# A nanobody against a DUF2693 domain

The target is a DUF2693 domain-containing protein from Bacteroidota.

Target sequence: MKRTDLSNIMRRAWALFRTTGKTFSVCLSKAWGLYRLTRWMRAGVVRFAYEKADGTLRRACGTLQDIAATIKGTGRPDDGRTVKYYDIEAAGWRSFKVENLITVY

Starting nanobody, numbered sequentially along the chain: QVQLVESGGGLVQPGGSLRLSCAASRSLDSFFFMGWYRQAPGKERESVASHFRRSYIYYADSVKGRFTISRDNAKNTVYLQMNSLKPEDTAVYYCTTTEYGRREGSWGQGTQVTVSS

Structure prediction before any mutation:
Amino acid sequence: MKRTDLSNIMRRAWALFRTTGKTFSVCLSKAWGLYRLTRWMRAGVVRFAYEKADGTLRRACGTLQDIAATIKGTGRPDDGRTVKYYDIEAAGWRSFKVENLITVY
Amino acid sequence: QVQLVESGGGLVQPGGSLRLSCAASRSLDSFFFMGWYRQAPGKERESVASHFRRSYIYYADSVKGRFTISRDNAKNTVYLQMNSLKPEDTAVYYCTTTEYGRREGSWGQGTQVTVSS
């Protein structure tokens, strides 16, 4: 784990803290979860689940393998709470809010 | 608009083989993702095989070791070699590709694969 990874995790945790109003401990836990998920998705396909904005469950089959460099813009969600990934089952880009992540299988 | 035309489907006995083709109207180098999907009656469309722009290939667990995705850049064609076919592989098979900068893929019309004795 590199020092830049720790800095990015801390930056994400603070962004979540400012925007969600959750305790910093919760925000830090979510930032770590996102780091692990994106690291795994850069290495392959990951199955996980999150709650969509409409309250329904999505069982995702997602990856950033071989395509992370094709993400346009900053390469990060603007508010630090949005995760973008390629959903293999949907055959398209999808996103979710970090706080809505349920589990990684 | 990318046009995709699947071919090679048909009726085959269990244990048999088929090779599906997907002819694209553009160079395969314009896509970061090429995939084969299938939809059986009453079921949601599911991923079968995916080829990313470099070398990463993903297969659904149900087809690993039996199906192979490949491509021929000179012919702008993506293939799905299907071996050791089973009745549960019966479905309409769709090709999809996603261009750089697009949120969603383009889809072909599909080709029927039927595995039955």

All structures and binding outcomes here come from computed models of the complex, not from measurement.

## Around target Thr70, Tyr86 and Ile88

The first candidate changes Tyr100 to Phe in the binder's CDR3. Relative to the template (the best design so far), this seems to leave predicted complex formation unaffected. Both rings rest against target Thr70, so the hydroxyl appears dispensable. The starting design remains the template.

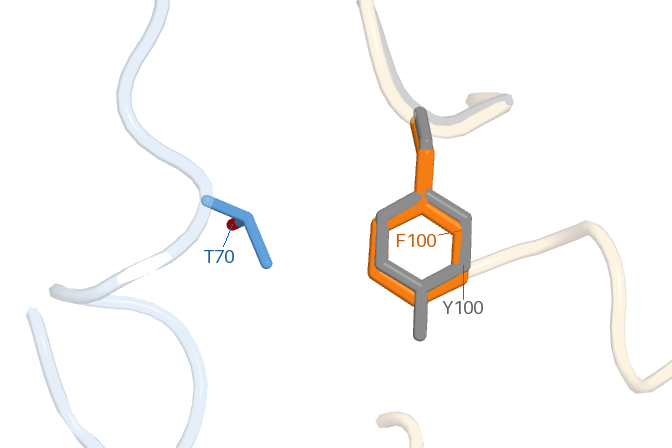
Tyr100 to Phe beside target Thr70, with the old side chain gray, the new one orange and target residues blue. Each close-up shows one of several predicted models, with close polar atoms joined by dashes; only those that persist from model to model count as bonds in the text.

The next candidate combines Phe33 to Gln in CDR1 with Phe52 to Ile in CDR2. The predicted effect on binding is an improvement. Gln33 keeps the old ring's contact with target Tyr86 and adds a hydrogen bond to it, while binder Thr98 now packs there too. Ile52 retains target Ile88 but gives up Thr63 and Ile67. An amide plausibly suits the tyrosine hydroxyl, though neither mutation can be credited alone. Both enter the template.

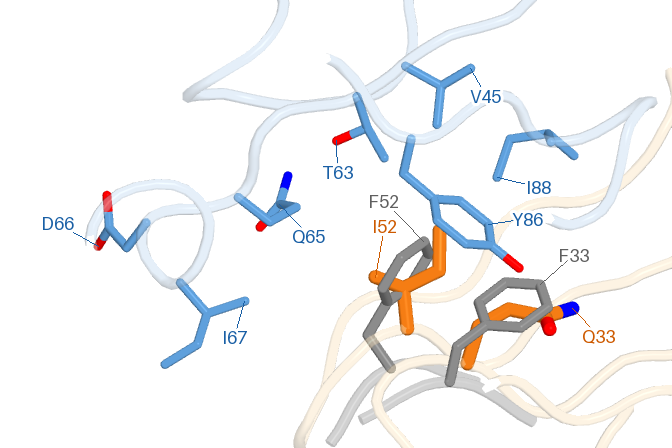
Phe33 to Gln and Phe52 to Ile near target Thr63, Ile67, Tyr86 and Ile88.

When Tyr58 to Thr (CDR2) and Gly105 to Phe (CDR3) go into the binder, predicted affinity falls sharply, and no reliable complex emerges. In the template, Tyr58 covers target Val45, Cys61 and Ile88 and hydrogen-bonds to Arg47. Gly105 pairs backbone to backbone with target Ala91, where a ring may not fit. Both mutations are discarded.

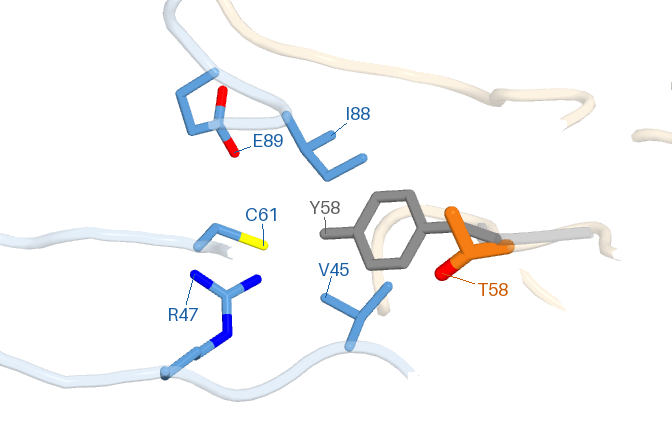
Tyr58 to Thr, laid onto the template's pose, near target Val45, Arg47, Cys61 and Ile88.

Following Ile52 to Val and Thr98 to Ser (CDR3), the modelled complex is far less stable, and its arrangement is uncertain. Each mutation removes a methyl group from a contacting residue: Ile52 lies against target Ile88, and Thr98 both packs and hydrogen-bonds with target Tyr86. Looser packing could be responsible. The template stands.

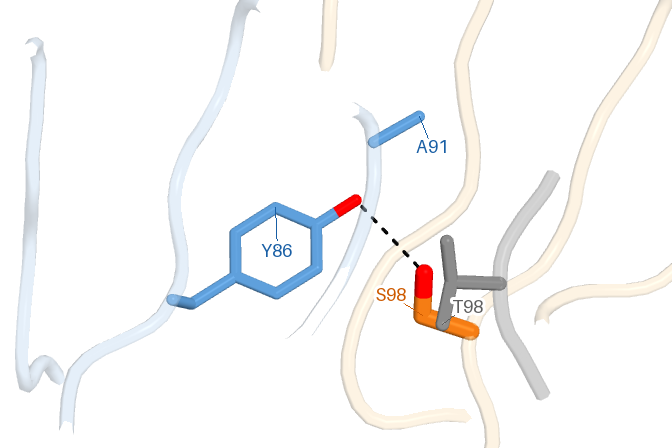
Thr98 to Ser near target Tyr86 and Ala91.

## CDR1, CDR2 and the target's Gln65–Ile67 loop

In a word, the prediction for Phe32 to His (CDR1) with Tyr58 to Leu is neutral. His32 keeps the packing on target Ile67, Tyr86 and Trp93 and adds a hydrogen bond to Trp93. Leu58 holds target Val45 and Ile88 but loses Cys61 and the bond to Arg47, while binder Ile52 reaches target Ile67. Gains and losses may cancel, and neither mutation is kept.

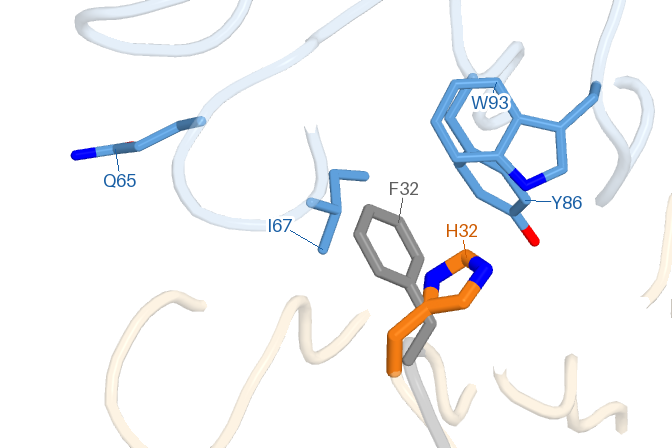
Phe32 to His among target Gln65, Ile67, Tyr86 and Trp93.

Predicted binding after Arg53 to Ile in CDR2 is much weaker. Arg53 only grazes target Gln65, Asp66 and Ile67, and the candidate has no dependable placement, so the contacts do not explain the loss. A branched, hydrophobic residue may sit poorly at this polar edge. Arg53 stays.

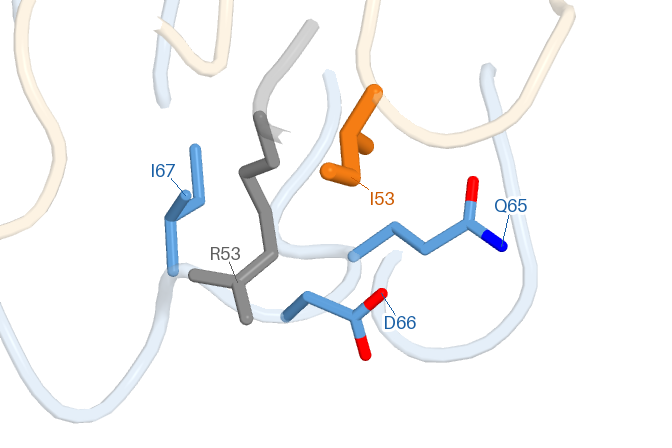
Arg53 to Ile beside target Gln65, Asp66 and Ile67.

Relative to the template, Ile52 to Tyr, Thr98 to Ser and Arg103 to Asp (CDR3) seem to strongly disfavor complex formation in the model, which finds no convincing fit. Arg103 bonds through its backbone to target Trp93 but lies near the like-charged Arg94. Any benefit from reversing its charge may be outweighed by disturbed packing at target Ile88 and Tyr86. This is another setback involving Ser98, though never on its own. Nothing is retained.

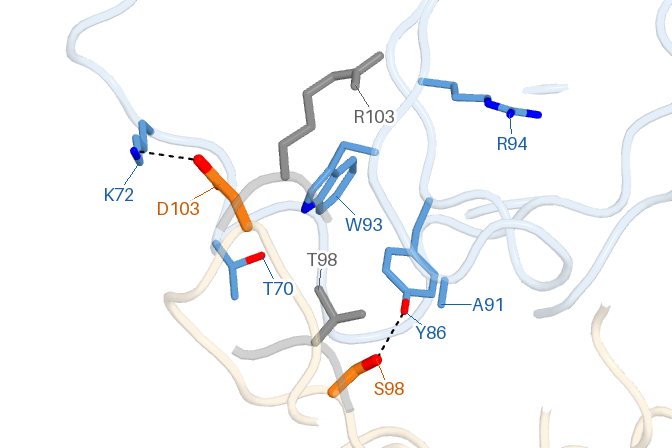
Arg103 to Asp and Thr98 to Ser near target Tyr86, Trp93 and Arg94.

The computed effect of Tyr56 to Arg (CDR2), Tyr58 to Lys and Gly105 to Ile is a large reduction in binding, with no trustworthy pose. Tyr56 normally lies over target Gly44, Val45 and Gln65 and bonds to the Val45 backbone. The candidate puts positive charges on a largely nonpolar patch near target Arg47, and adds bulk beside target Ala91. Either could hurt, and the template is unchanged.

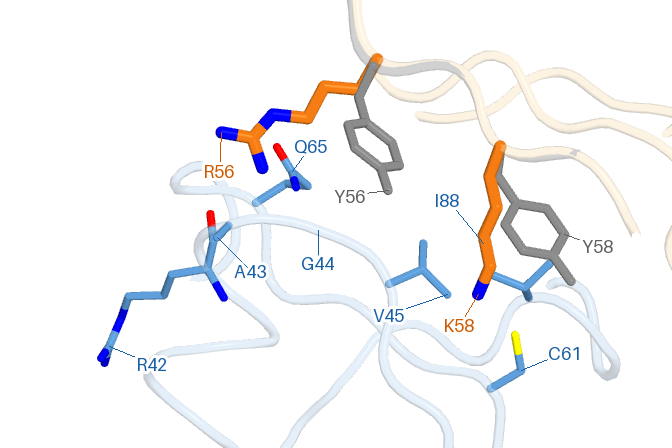
Tyr56 to Arg and Tyr58 to Lys, laid onto the template's pose, near target Gly44, Val45, Gln65 and Ile88.

When Phe32 to Tyr is introduced, predicted affinity rises. The ring still packs against target Ile67, Tyr86 and Trp93, and its new hydroxyl can reach the backbone of target Gln65, where a hydrogen bond appears. Since this mutation comes alone, the gain is its own, probably because it adds a polar anchor without sacrificing packing. Tyr32 joins the template.

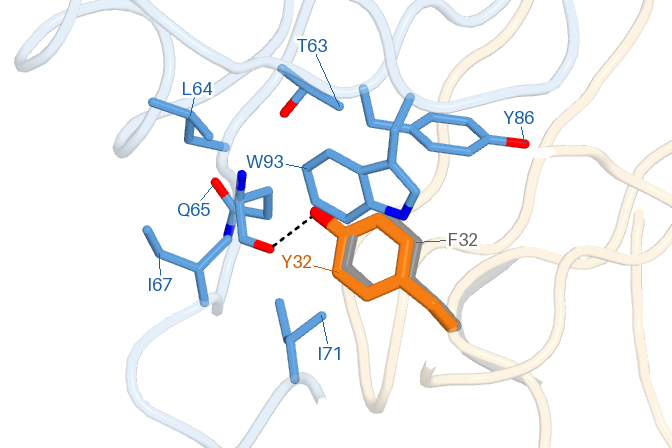
Phe32 to Tyr among target Gln65, Ile67, Tyr86 and Trp93.

## CDR3 and the target's Ala91–Arg94 strand

Following Arg103 to Trp and Glu104 to Val, the predicted complex is less stable. Trp103 keeps the backbone bond to target Trp93 and packs on Lys84, Trp93 and Arg94. Val104, however, cannot replace the glutamate's salt bridge to target Arg94. Elsewhere, binder Thr98 gains a hydrogen bond, while Ser47, Arg53 and Tyr58 lose bonds to the target. The added packing apparently fails to repay these polar losses, and the pair is dropped.

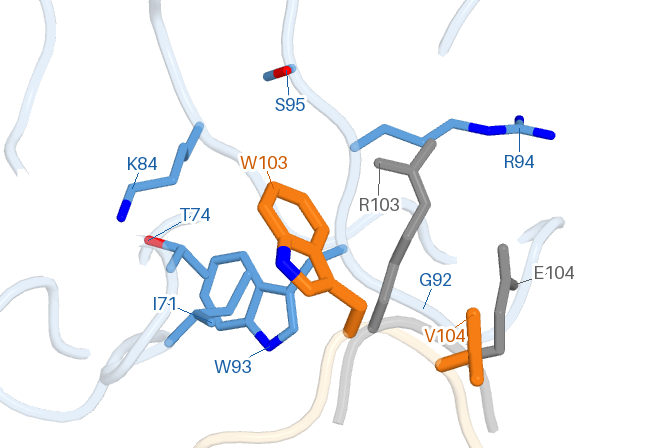
Arg103 to Trp and Glu104 to Val near target Lys84, Gly92, Trp93 and Arg94.

For Arg53 to Asn, Arg103 to Pro and Glu104 to Pro, the computed verdict is worse. Asn53 still touches target Asp66 but lacks the salt bridge and hydrogen bond that Arg53 makes in the current template. Proline has no backbone NH to donate, and binder positions 103 and 105 lose their pairing with target Trp93 and Ala91. The bridge to target Arg94 also disappears. New backbone bonds from binder Thr98 and Arg102 seem not to compensate, so the template stays.

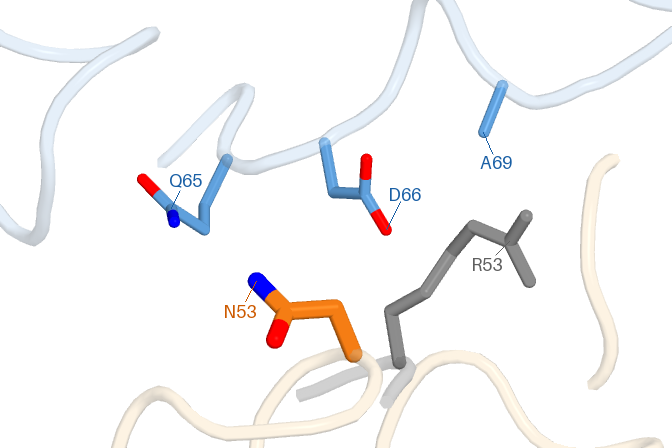
Arg53 to Asn beside target Gln65, Asp66 and Ala69.

Modelled binding after Gly105 to Trp is far weaker, and the binder finds no well-defined position. This candidate isolates a site previously changed only in company. Glycine probably lets the backbone approach target Ala91 closely enough to pair, leaving no room for a large side chain. That would also fit the results with Phe and Ile here. Gly105 is retained.

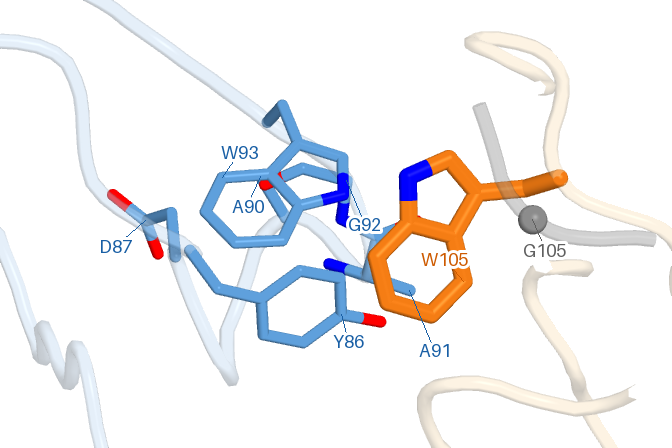
Gly105 to Trp, laid onto the template's pose, near target Tyr86, Ala91, Gly92 and Trp93.

## The target's Val45 patch and the CDR3 contacts

Relative to the template, Tyr56 to Trp, Tyr58 to Thr and Gly101 to Ala (CDR3) seem to leave predicted complex formation unaffected. Trp56 covers the same target residues without bonding to Val45, Thr58 makes only glancing contact, and position 101 has no lasting partner before or after. Binder Glu99 and Tyr100 gain backbone bonds to target Trp93, while binder Ser47 loses its bonds to target Glu89. The template stands, but the tolerance of Thr58 suggests that Phe105 was the main problem in their earlier pairing.

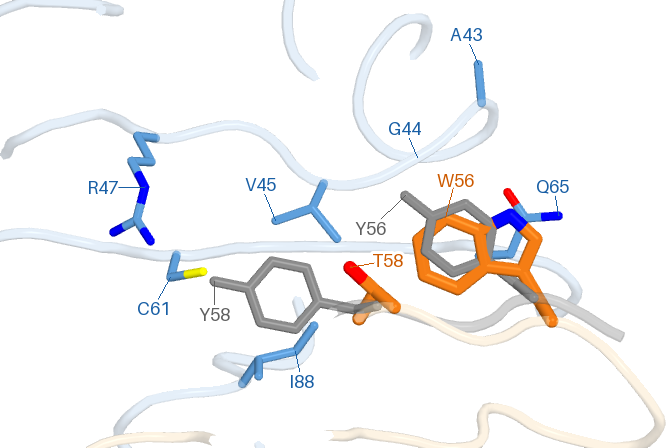
Tyr56 to Trp and Tyr58 to Thr near target Gly44, Val45, Arg47 and Ile88.

The modelled effect of Arg53 to Gly, Tyr56 to Met and Arg103 to Gly is an improvement. Gly53 surrenders the salt bridge to target Asp66, but the backbone of binder Arg54 now bonds to that residue. Flexible Met56 loses the bond to target Val45 yet extends its packing to Thr63, which binder Ile52 also reaches. Gly103 keeps the backbone pairing with target Trp93 and removes the positive charge beside Arg94. Closer fit and less repulsion may both contribute, though their shares are unknown. All three enter the template.

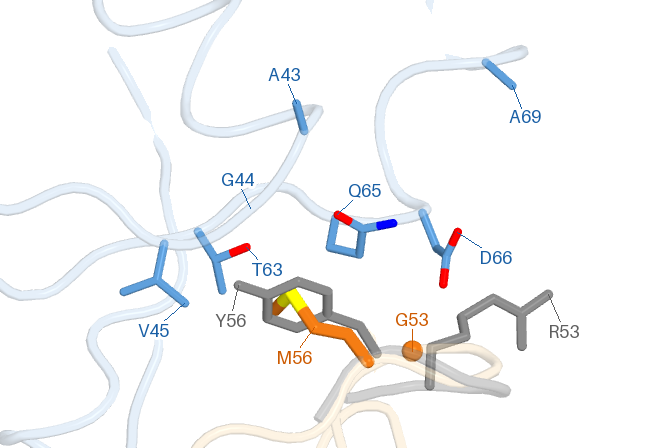
Tyr56 to Met and Arg53 to Gly near target Val45, Thr63, Gln65 and Asp66.

With Tyr100 to Trp and Gly103 to Leu in the binder, predicted affinity holds. Tyr100, which now rests on target Ile67, gives way to a ring that merely brushes it. Leu103 preserves the backbone bond to target Trp93, suggesting that glycine is not essential there. Neither mutation is adopted.

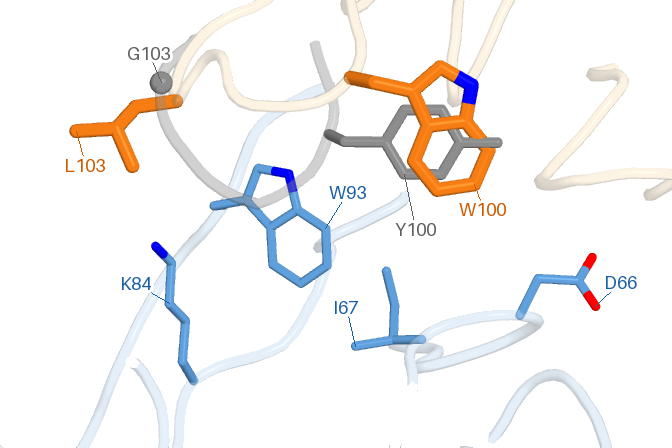
Tyr100 to Trp and Gly103 to Leu near target Asp66, Ile67, Lys84 and Trp93.

Following Tyr58 to Phe, the computed complex is about equally stable. The ring still covers target Val45, Cys61 and Ile88, and only the hydrogen bond to Arg47 is lost. That bond seems to contribute little, perhaps because water serves the arginine just as well. The template keeps Tyr58.

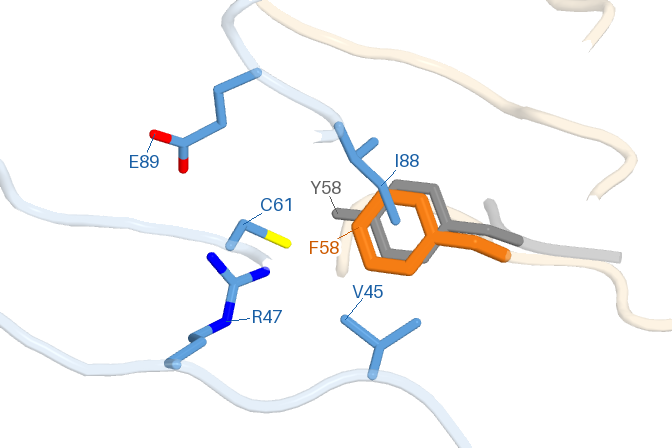
Tyr58 to Phe among target Val45, Arg47, Cys61 and Ile88.

Summed up, the prediction for Glu99 to Val (CDR3), Tyr100 to Leu and Gly105 to Tyr is far worse. Binder positions 99 and 103 lose their backbone bonds to target Trp93, Leu100 leaves target Ile67, and Tyr105 no longer pairs with target Ala91. CDR2 contacts with target Thr63 and Arg47 also vanish. The pattern fits bulk at 105 prying CDR3 away, although the other mutations may contribute. None is kept.

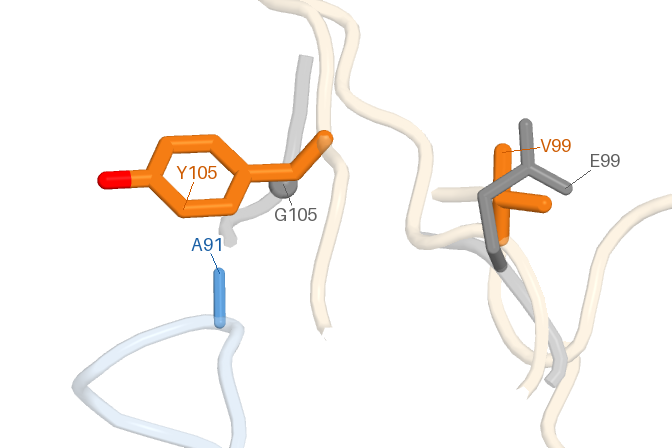
Glu99 to Val and Gly105 to Tyr near target Ala91, with the old binder laid onto the new pose.

Predicted binding after Ile52 to Asp, Tyr58 to Asn and Tyr100 to Trp is much weaker, with no credible docking arrangement. Trp100 was tolerated earlier, which points toward CDR2. Ile52 packs on target Thr63 and Ile88, and Tyr58 also covers Ile88, so a charge and a polar amide probably suit this surface poorly. The template is unchanged.

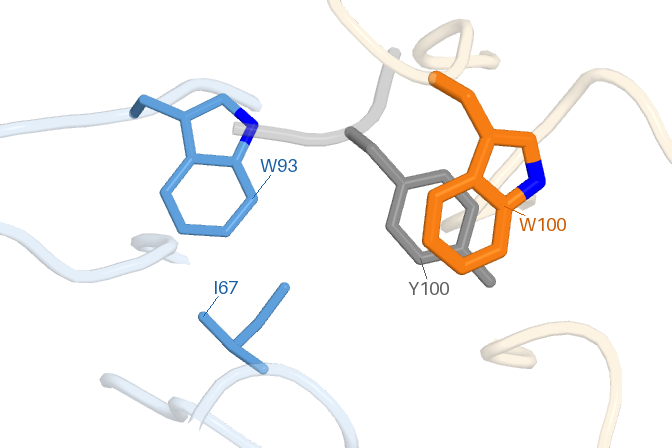
Tyr100 to Trp, laid onto the template's pose, near target Ile67 and Trp93.

## What the target wants

The best design carries Tyr32, Gln33, Ile52, Gly53, Met56 and Gly103. It is predicted to bind far better than the starting nanobody, with moderate confidence in the modelled interface.

Final sequence: QVQLVESGGGLVQPGGSLRLSCAASRSLDSFYQMGWYRQAPGKERESVASHIGRSMIYYADSVKGRFTISRDNAKNTVYLQMNSLKPEDTAVYYCTTTEYGRGEGSWGQGTQVTVSS

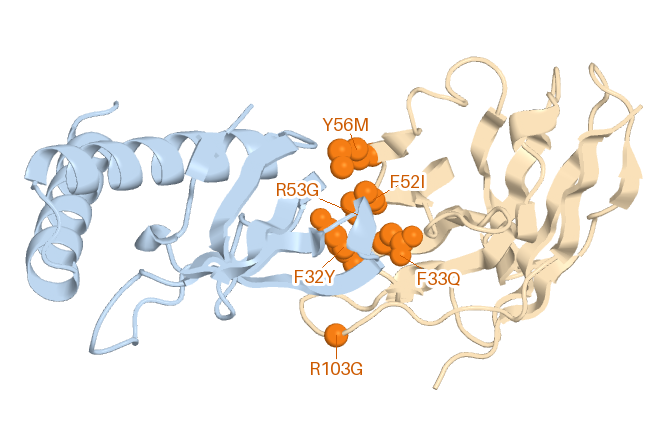
The final complex, with the target pale blue, the binder pale orange and side chains that differ from the start as orange spheres.

The predictions favor packing around target Tyr86, reinforced by hydrogen bonds. Binder position 32 prefers tyrosine, whose hydroxyl reaches the target's Gln65 backbone, while Gln33 and Thr98 offer polar groups to Tyr86 itself. Over target Val45, Thr63 and Ile88, the models favor uncharged, mostly hydrophobic side chains such as Ile52, Met56 and Tyr58, with framework Tyr37 also holding Ile88. Positions 58 and 100 allow some variety.

Along the target's Ala91–Arg94 strand, the predictions favor intact backbone pairing, glycine at binder position 105 and Glu104 opposite Arg94. They disfavor bulk at 105 most clearly, as well as isoleucine at 53. On evidence from combined mutations only, they also argue against prolines at 103 and 104, serine at 98, and charges at 52, 56 and 58.